Nanobody designs against a DUF2007 domain-containing protein

The target is a DUF2007 domain-containing protein from Aquirufa.

Target sequence: MIKDWVLLGTSENGIDLEMQKSMLSESYEIPAIVVNKKISPYNLGVFELYVHQNHIDQAKLAIVETKN

Starting nanobody, numbered sequentially along the chain: ELQLVESGGGLVQAGGSLTVSCAASGRTFGLGSAGWSRQAPGKERELVAGINRGGATKYADTVKGRFTISRDNAKNTLYLQMNSLKPEDTAMYYCAATVRLPTGKYPFYWGQGTQVTVSG

Structure prediction before any mutation:
């Protein structure tokens, strides 16, 4: 159940989202969830990163820190 | 600790422009990413613009092309230039920032907000 959890981002590469999840939890103390929405065997879809709605603005600001 | 104080809000006609400012004071060592969130009555908060210490920016789609975020790292001040304002931009605008601690943690700080009202 992902009620009250909001989509923060998507990626074809689950490793990228797992790294973002670890950064959010360890550096910003924001719990996050990575969900695999790909449909095997066609590999259709993406991985999704979710945070609780109470943290969405903080999480978005944290992601800005990582931009080049 | 870190204190964030917004200013520059007010009443403006649709199509007009307004700049809001956010001054950071107190413990500003390690000031990292900063941004602007807004909240209208009965709506969820929305991060409309963010900027990191290096100057990279991100905008919500609802304000792209109309709003410009900037920062003056020497003065620890954040700006939001709002052009082509619409009644739906009416909201309380909050400054937000992170601080990079030597421990590797990034606590968040919020200001108390400044009201922007767009009539027309």
């Amino acid at each position: 159940m992902i009620k009250d959890w909001v989509l923060l981002g998507t990626s074809e590469n689950g490793i990228d989202l797992e790294m973002q999840k670890s950064m959010l939890s360890e550096s910003y103390e924001i719990p996050a969830i990575v969900v695999n929405k790909k449909i095997s065997p066609y590999n259709l879809g993406v991985f999704e990163l979710y945070v609780h709605q109470n943290h969405i603005d903080q999480a978005k600001l944290a992601i800005v820190e990582t931009k080049n | 600790e870190l204190q964030l104080v917004e200013s520059g809000g007010g009443l403006v006609q649709a199509g007009g422009s307004l700049t809001v400012s956010c001054a950071a004071s107190g413990r500003t060592f390690g000031l990292g990413s900063a941004g602007w969130s807004r909240q209208a009555p009965g709506k969820e908060r929305e991060l409309v613009a963010g900027i990191n210490r290096g100057g990279a920016t991100k905008y919500a789609d609802t304000v792209k092309g109309r709003f410009t975020i900037s920062r003056d790292n020497a003065k620890n001040t954040l700006y939001l230039q709002m052009n082509s304002l619409k009644p739906e931009d009416t909201a309380m605008y909050y400054c937000a920032a992170t601080v990079r601690l030597p421990t590797g943690k990034y606590p968040f700080y919020w200001g108390q907000g400044t009201q922007v009202t767009v009539s027309g």

Every structure and binding outcome here comes from prediction, and none has been measured.

What's the binding verdict on Y106F, in the binder's CDR3?

Result: Unfavorable, with weaker predicted binding than the start. Y106 lies against target S27, Y28 and E65 and makes a backbone hydrogen bond with S27. Phenylalanine lacks only the hydroxyl, so size or polarity may matter here, but this design has no reliable pose to show how.

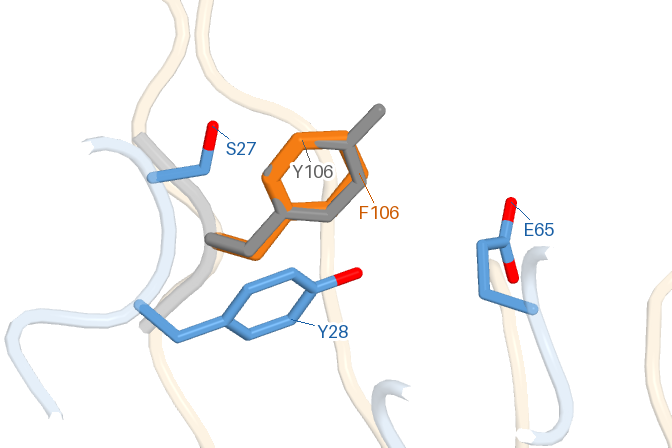
Y106F beside target S27, Y28 and E65, with the old side chain gray, the new one orange and target residues blue. Throughout, dashed lines are the polar contacts of just the one model drawn; the text counts only contacts that most of the models share.

Suppose I introduce N52P/Y106K. What happens to binding?

Result: Predicted binding decreases sharply. Binder N52, in CDR2, hydrogen-bonds to the backbone of target V64 and K67. Proline cannot donate such bonds, and lysine removes the ring beside target Y28. Either could be costly, but the design cannot be placed with confidence.

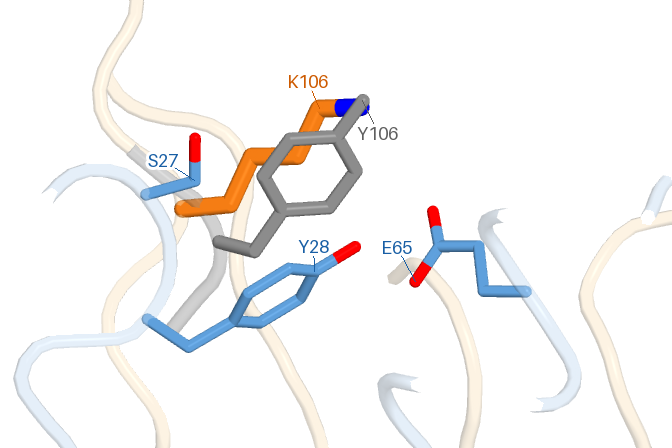
Y106K with target S27, Y28 and E65.

Should I expect A56D/F108L to leave binding intact, or change it?

Result: Expect a large change for the worse. Binder A56 rests on target K67, while F108, in CDR3, covers target Y28, I30, Q58 and L61. Leucine may underfill that largely hydrophobic patch, though the new pose is uncertain and this design does not separate the edits.

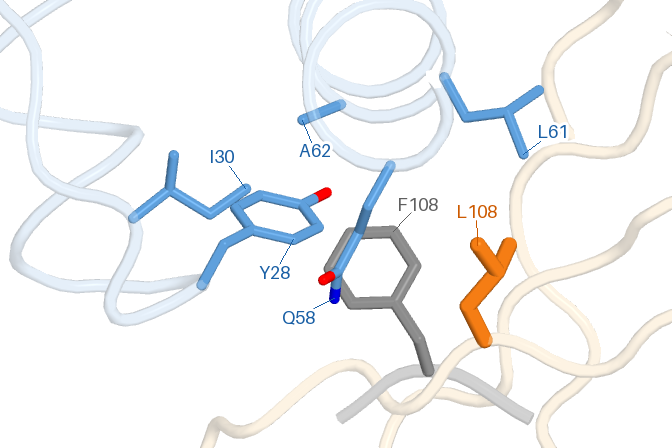
F108L with target Y28, I30, Q58, L61 and A62.

What's the verdict on G30N, in CDR1?

Result: Favorable, with stronger predicted binding, and this design becomes the running best. Neither residue keeps a steady contact with the target, but binder T98 now meets target Y28. The benefit may be indirect, perhaps through a less flexible loop.

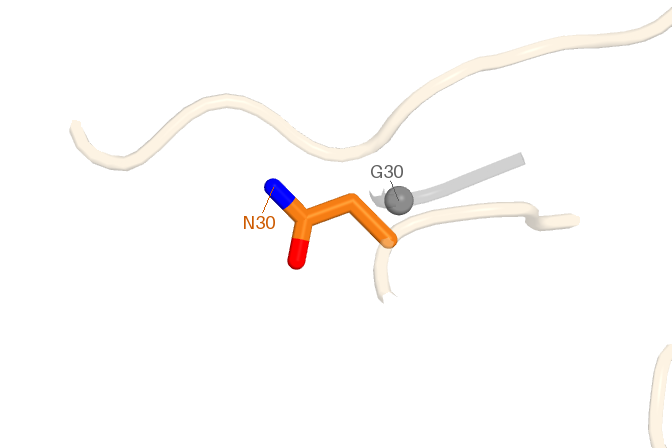
G30N, with no target residue close enough to draw.

If I add N52T/A96E, what happens to binding?

Result: Predicted binding falls steeply, and no dependable pose emerges. Threonine may be too short to reach the target backbone as N52 does. Binder A96 only grazes target L61, and glutamate would bring a charge beside that hydrophobic side chain.

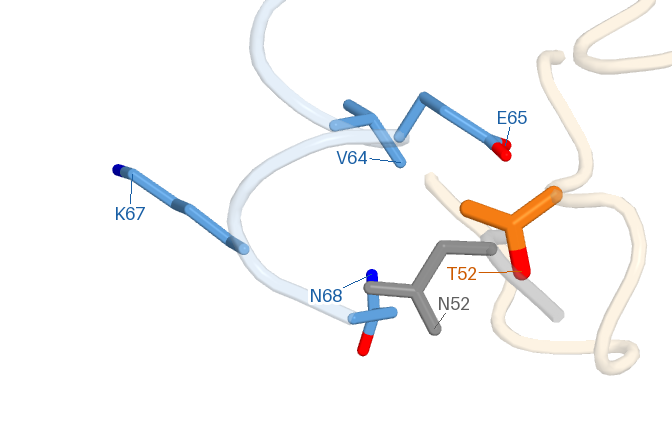
N52T with target V64, E65, K67 and N68.

Should I expect A34M/Y106W to preserve binding, or change it?

Result: Expect a change for the better, and both edits join G30N in the running best. W106 keeps the tyrosine's contacts with target S27 and Y28 and reaches E65, which Y106 does not pack against in the G30N design. Binder M34, like alanine, only brushes target L61. The larger ring plausibly helps, but neither edit is tested alone. The gain comes despite losing binder R100's salt bridge to target E65 and binder G104's backbone bond to target S27.

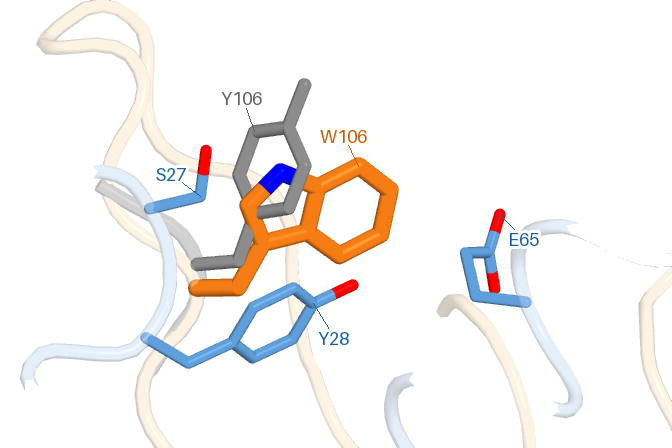
Y106W with target S27, Y28 and E65.

What's the binding verdict on F108L alone?

Result: Unfavorable, with far weaker predicted binding. Phenylalanine spans target Y28, I30, Q58 and L61, whereas leucine retains only Q58. Hydrophobicity alone seems insufficient: the broad ring apparently bridges the target helices that carry Y28 and L61.

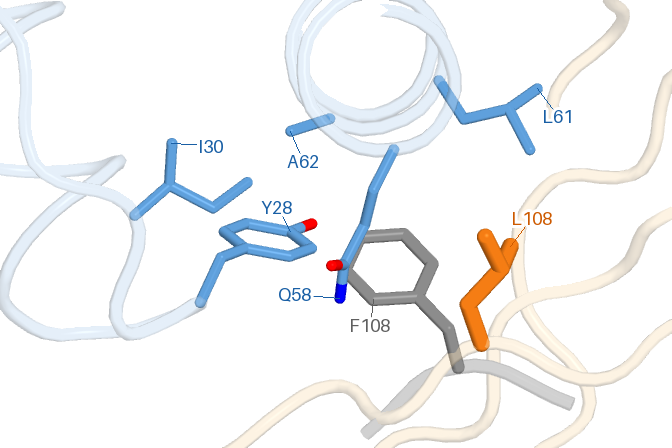
F108L among target Y28, I30, Q58, L61 and A62.

Suppose I introduce M34P/G104N. How does binding respond?

Result: Predicted binding drops greatly. Binder M34 and G104 only skim target L61 and S27, respectively, and the new pose is unreliable, so contacts explain little. Proline might distort the backbone next to binder S33, which holds target E65.

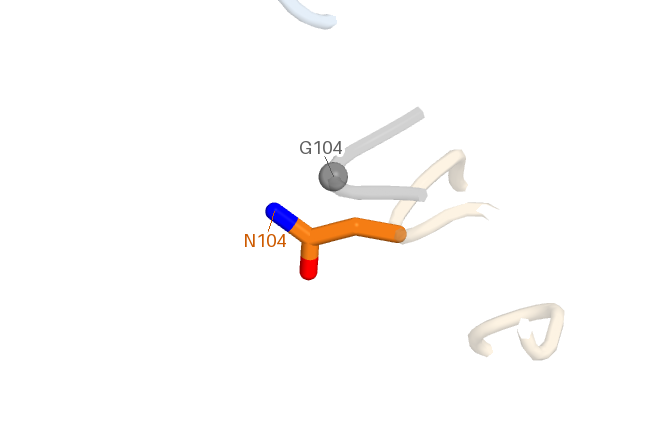
G104N laid onto the earlier design's pose, with no target residue near enough to draw.

Should I expect S33N, in CDR1, to leave binding intact?

Result: No, expect it to become much worse. Serine sits against target L61 and E65 and hydrogen-bonds to both the backbone and side chain of E65. Asparagine bonds instead to the backbone of target L61 and A62, while binder N52 loses its bonds to target V64 and K67. A larger residue here seems to unsettle neighboring contacts.

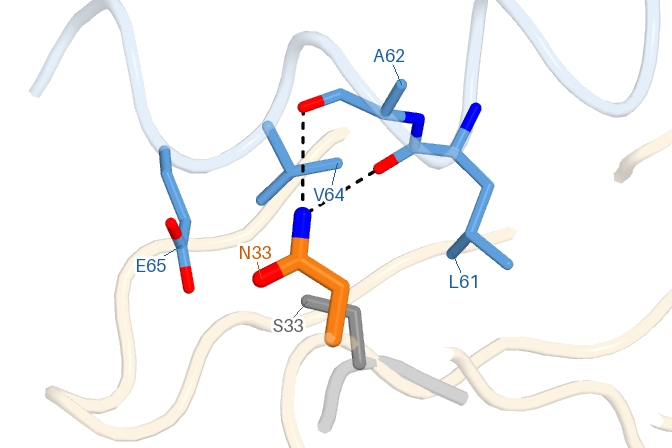
S33N with target L61, A62, V64 and E65.

What's the verdict on G50T/N52D, both in CDR2?

Result: Unfavorable, with much weaker predicted binding and no trustworthy pose. Threonine adds bulk where glycine lightly touches target L61 and V64. Aspartate resembles asparagine in shape but cannot donate hydrogen bonds to backbone carbonyls. Either change could account for the loss.

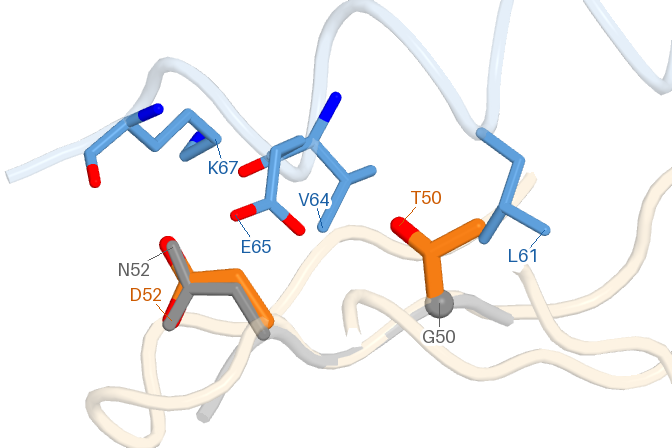
G50T/N52D laid onto the earlier design's pose, with target L61, V64, E65 and K67.

If I introduce K58E/A96M, what happens to binding?

Result: Predicted binding increases, and both edits enter the running best. Binder E58 keeps lysine's contact with target V64 and adds a salt bridge to K67, turning like charges into opposite ones. Binder M96 lies along target D57, Q58 and L61, where alanine scarcely reaches L61. Both edits may contribute, although binder L47 loses its backbone bond to target D57.

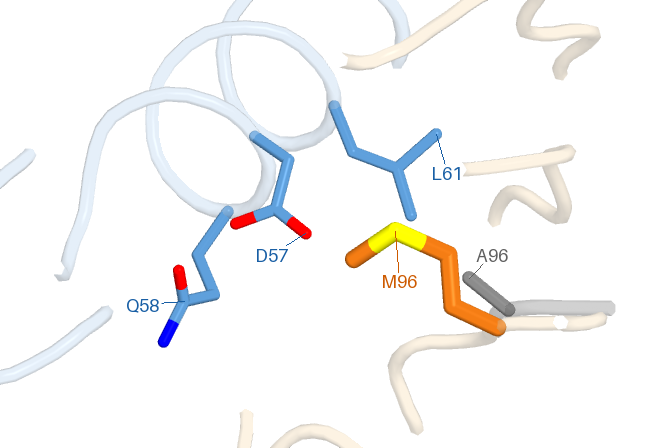
A96M with target D57, Q58 and L61.

Should I expect G35N, in CDR1, to leave binding intact, or change it?

Result: Expect a large change for the worse. Asparagine presses on target L61, which glycine hardly touches, but binder S37 and L47 lose their hold on target D57. The added bulk may push the framework away from that helix.

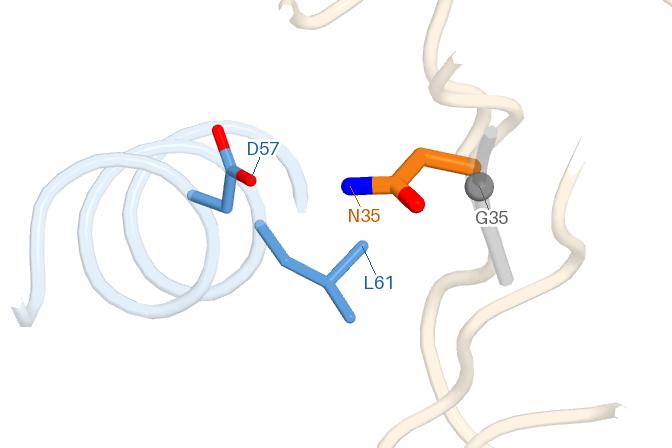
G35N with target D57 and L61.

What's the binding verdict on N52D/T98V?

Result: Unfavorable, with far weaker predicted binding. Binder D52 loses asparagine's bonds to the backbone of target V64 and K67, and binder A56 and T57 also release K67. In CDR3, V98 keeps target Y28 and adds E65. The contacts point toward the lost amide, though the edits are not separated.

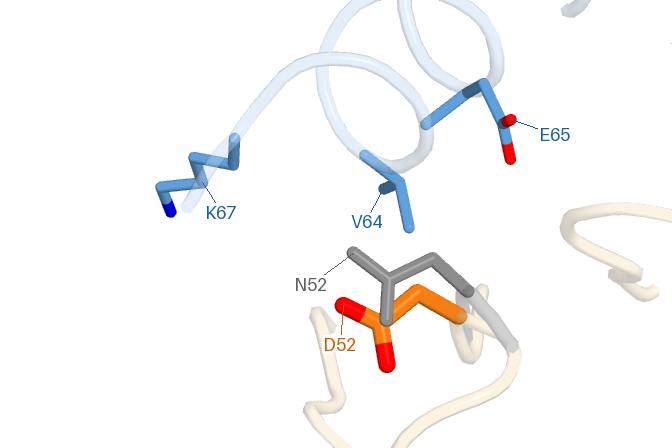
N52D with target V64, E65 and K67.

Suppose I make S33Y/T57Q. What happens to binding?

Result: Predicted binding decreases sharply, leaving the pose uncertain. Tyrosine may be too large for serine's place against target L61 and E65. Binder T57 bonds to target K67 through its own backbone, so glutamine's effect is harder to judge.

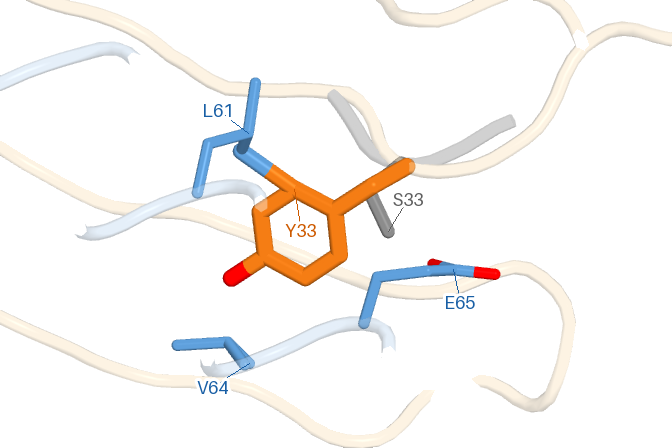
S33Y with target L61, V64 and E65.

Should I expect G104A, in CDR3, to alter binding?

Result: Expect it to stay about the same, and the running best is unchanged. Both residues merely brush target S27, so the added methyl group seems tolerated, even though binder K105 loses contact with target E29.

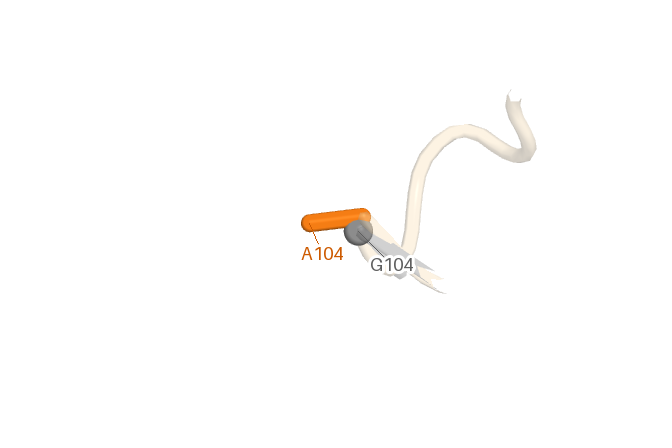
G104A, with no target residue close enough to show.

What's the verdict on G32N/K105S?

Result: Unfavorable, with much weaker predicted binding. Binder N32, in CDR1, gains packing and a hydrogen bond with target E65, which glycine only grazes, while binder W106 loses E65. Serine gives up lysine's bond to the backbone of target E26 and most of its contact with E29. Crowding around E65 or the short serine could be responsible.

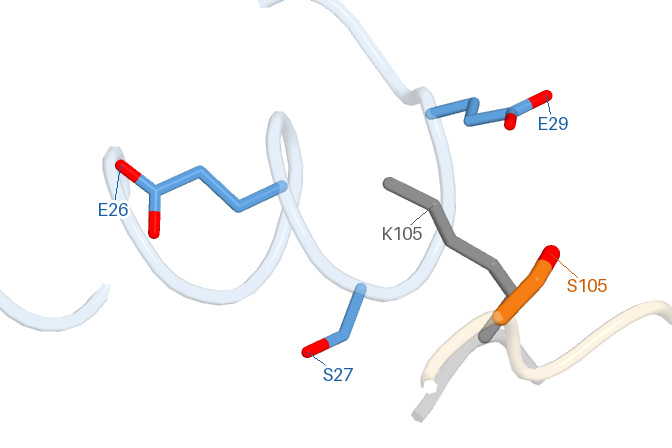
K105S with target E26, S27 and E29.

If I introduce S33R/W106H, what happens to binding?

Result: Predicted binding falls steeply. Arginine trades serine's bonds to target E65 for bonds to Y28 and the backbone of L61 and V64, while binder N52 loses its grip, as with S33N. Histidine keeps the backbone bond to target S27 but packs only against Y28. Both edits plausibly hurt.

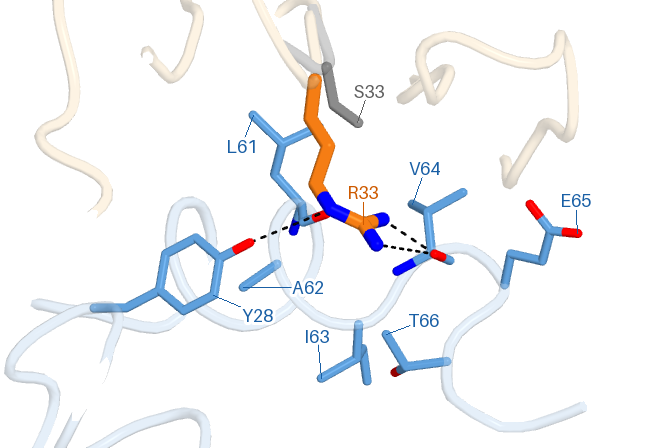
S33R with target Y28, L61, A62, I63, V64, E65 and T66.

Should I expect G50I/K105Y to leave binding intact, or change it?

Result: Expect a change for the worse. Isoleucine turns glycine's light touch into packing against target K60, L61 and V64. Tyrosine lies against target Y28 and E29 but loses the bond to E26. Meanwhile binder S33, S37 and A56 lose contacts with target E65, D57 and K67, respectively, suggesting that the new packing displaces better interactions.

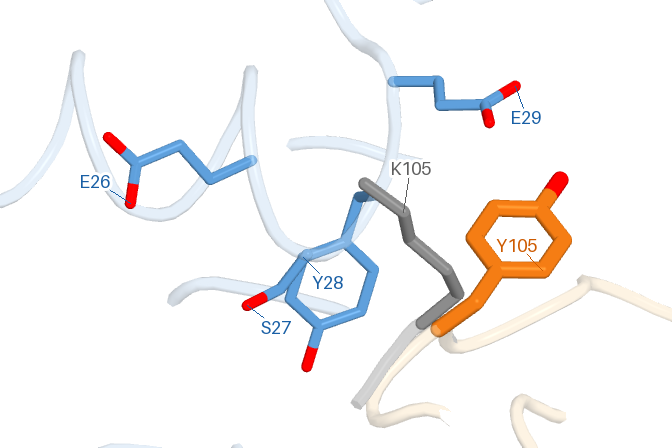
K105Y with target E26, S27, Y28 and E29.

What's the binding verdict on K105I?

Result: Indifferent, with no real predicted change, so the edit is not kept. Isoleucine stays against target E29 without lysine's bond to the E26 backbone, and binder L47 regains its backbone bond to target D57. Lysine's charge and hydrogen bond appear replaceable.

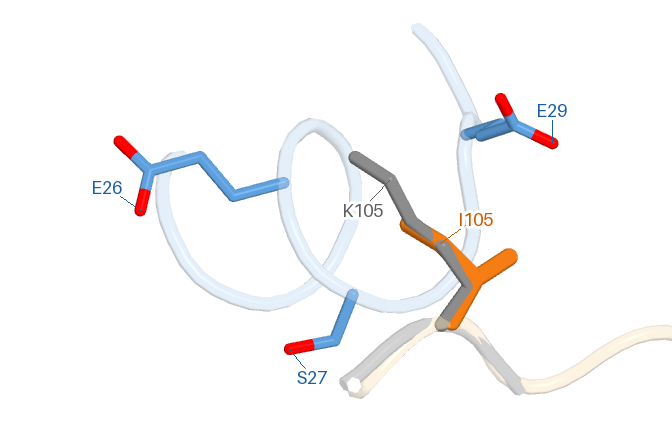
K105I with target E26, S27 and E29.

The best design overall carries G30N/A34M/K58E/A96M/Y106W. It is predicted to bind far better than the start, with a confidently modelled interface.

Its sequence: ELQLVESGGGLVQAGGSLTVSCAASGRTFNLGSMGWSRQAPGKERELVAGINRGGATEYADTVKGRFTISRDNAKNTLYLQMNSLKPEDTAMYYCMATVRLPTGKWPFYWGQGTQVTVSG

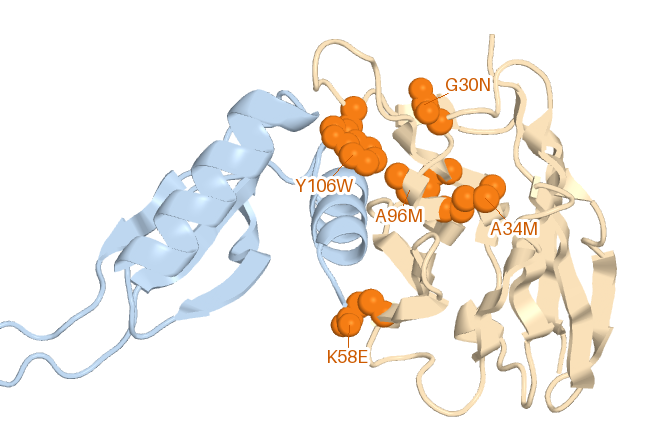
The whole final complex, with the target pale blue, the binder pale orange and side chains that differ from the start as orange spheres.

The predictions favor a binder that covers the target's Y28, I30 and L61 patch with broad, mostly nonpolar side chains. Phenylalanine at binder position 108 has the clearest support. Position 106 appears to suit a large aromatic with a polar group, tyrosine or tryptophan. Methionine at 96 fits along the target helix, and glutamate at 58 complements target K67, though these, like W106 and M34, improve designs only as parts of paired edits. Asparagine is favored over glycine at binder position 30 without steady contact.

Around target V64, E65 and K67, the predictions favor precise hydrogen bonding, from a small serine at binder position 33 and an asparagine amide at 52. Framework residues S37, R45 and L47 hold target D57 farther along the helix, while binder positions 104 and 105 tolerate some change.

In the binder, the predictions argue against shrinking the aromatics at 106 and 108, enlarging S33, replacing N52, or adding bulk at G35 and probably G50. Designs with proline at 34 or glutamate at 96 also fare poorly, though neither edit is isolated. New contacts tend to be a poor trade when they cost the existing hold on target E65 and K67.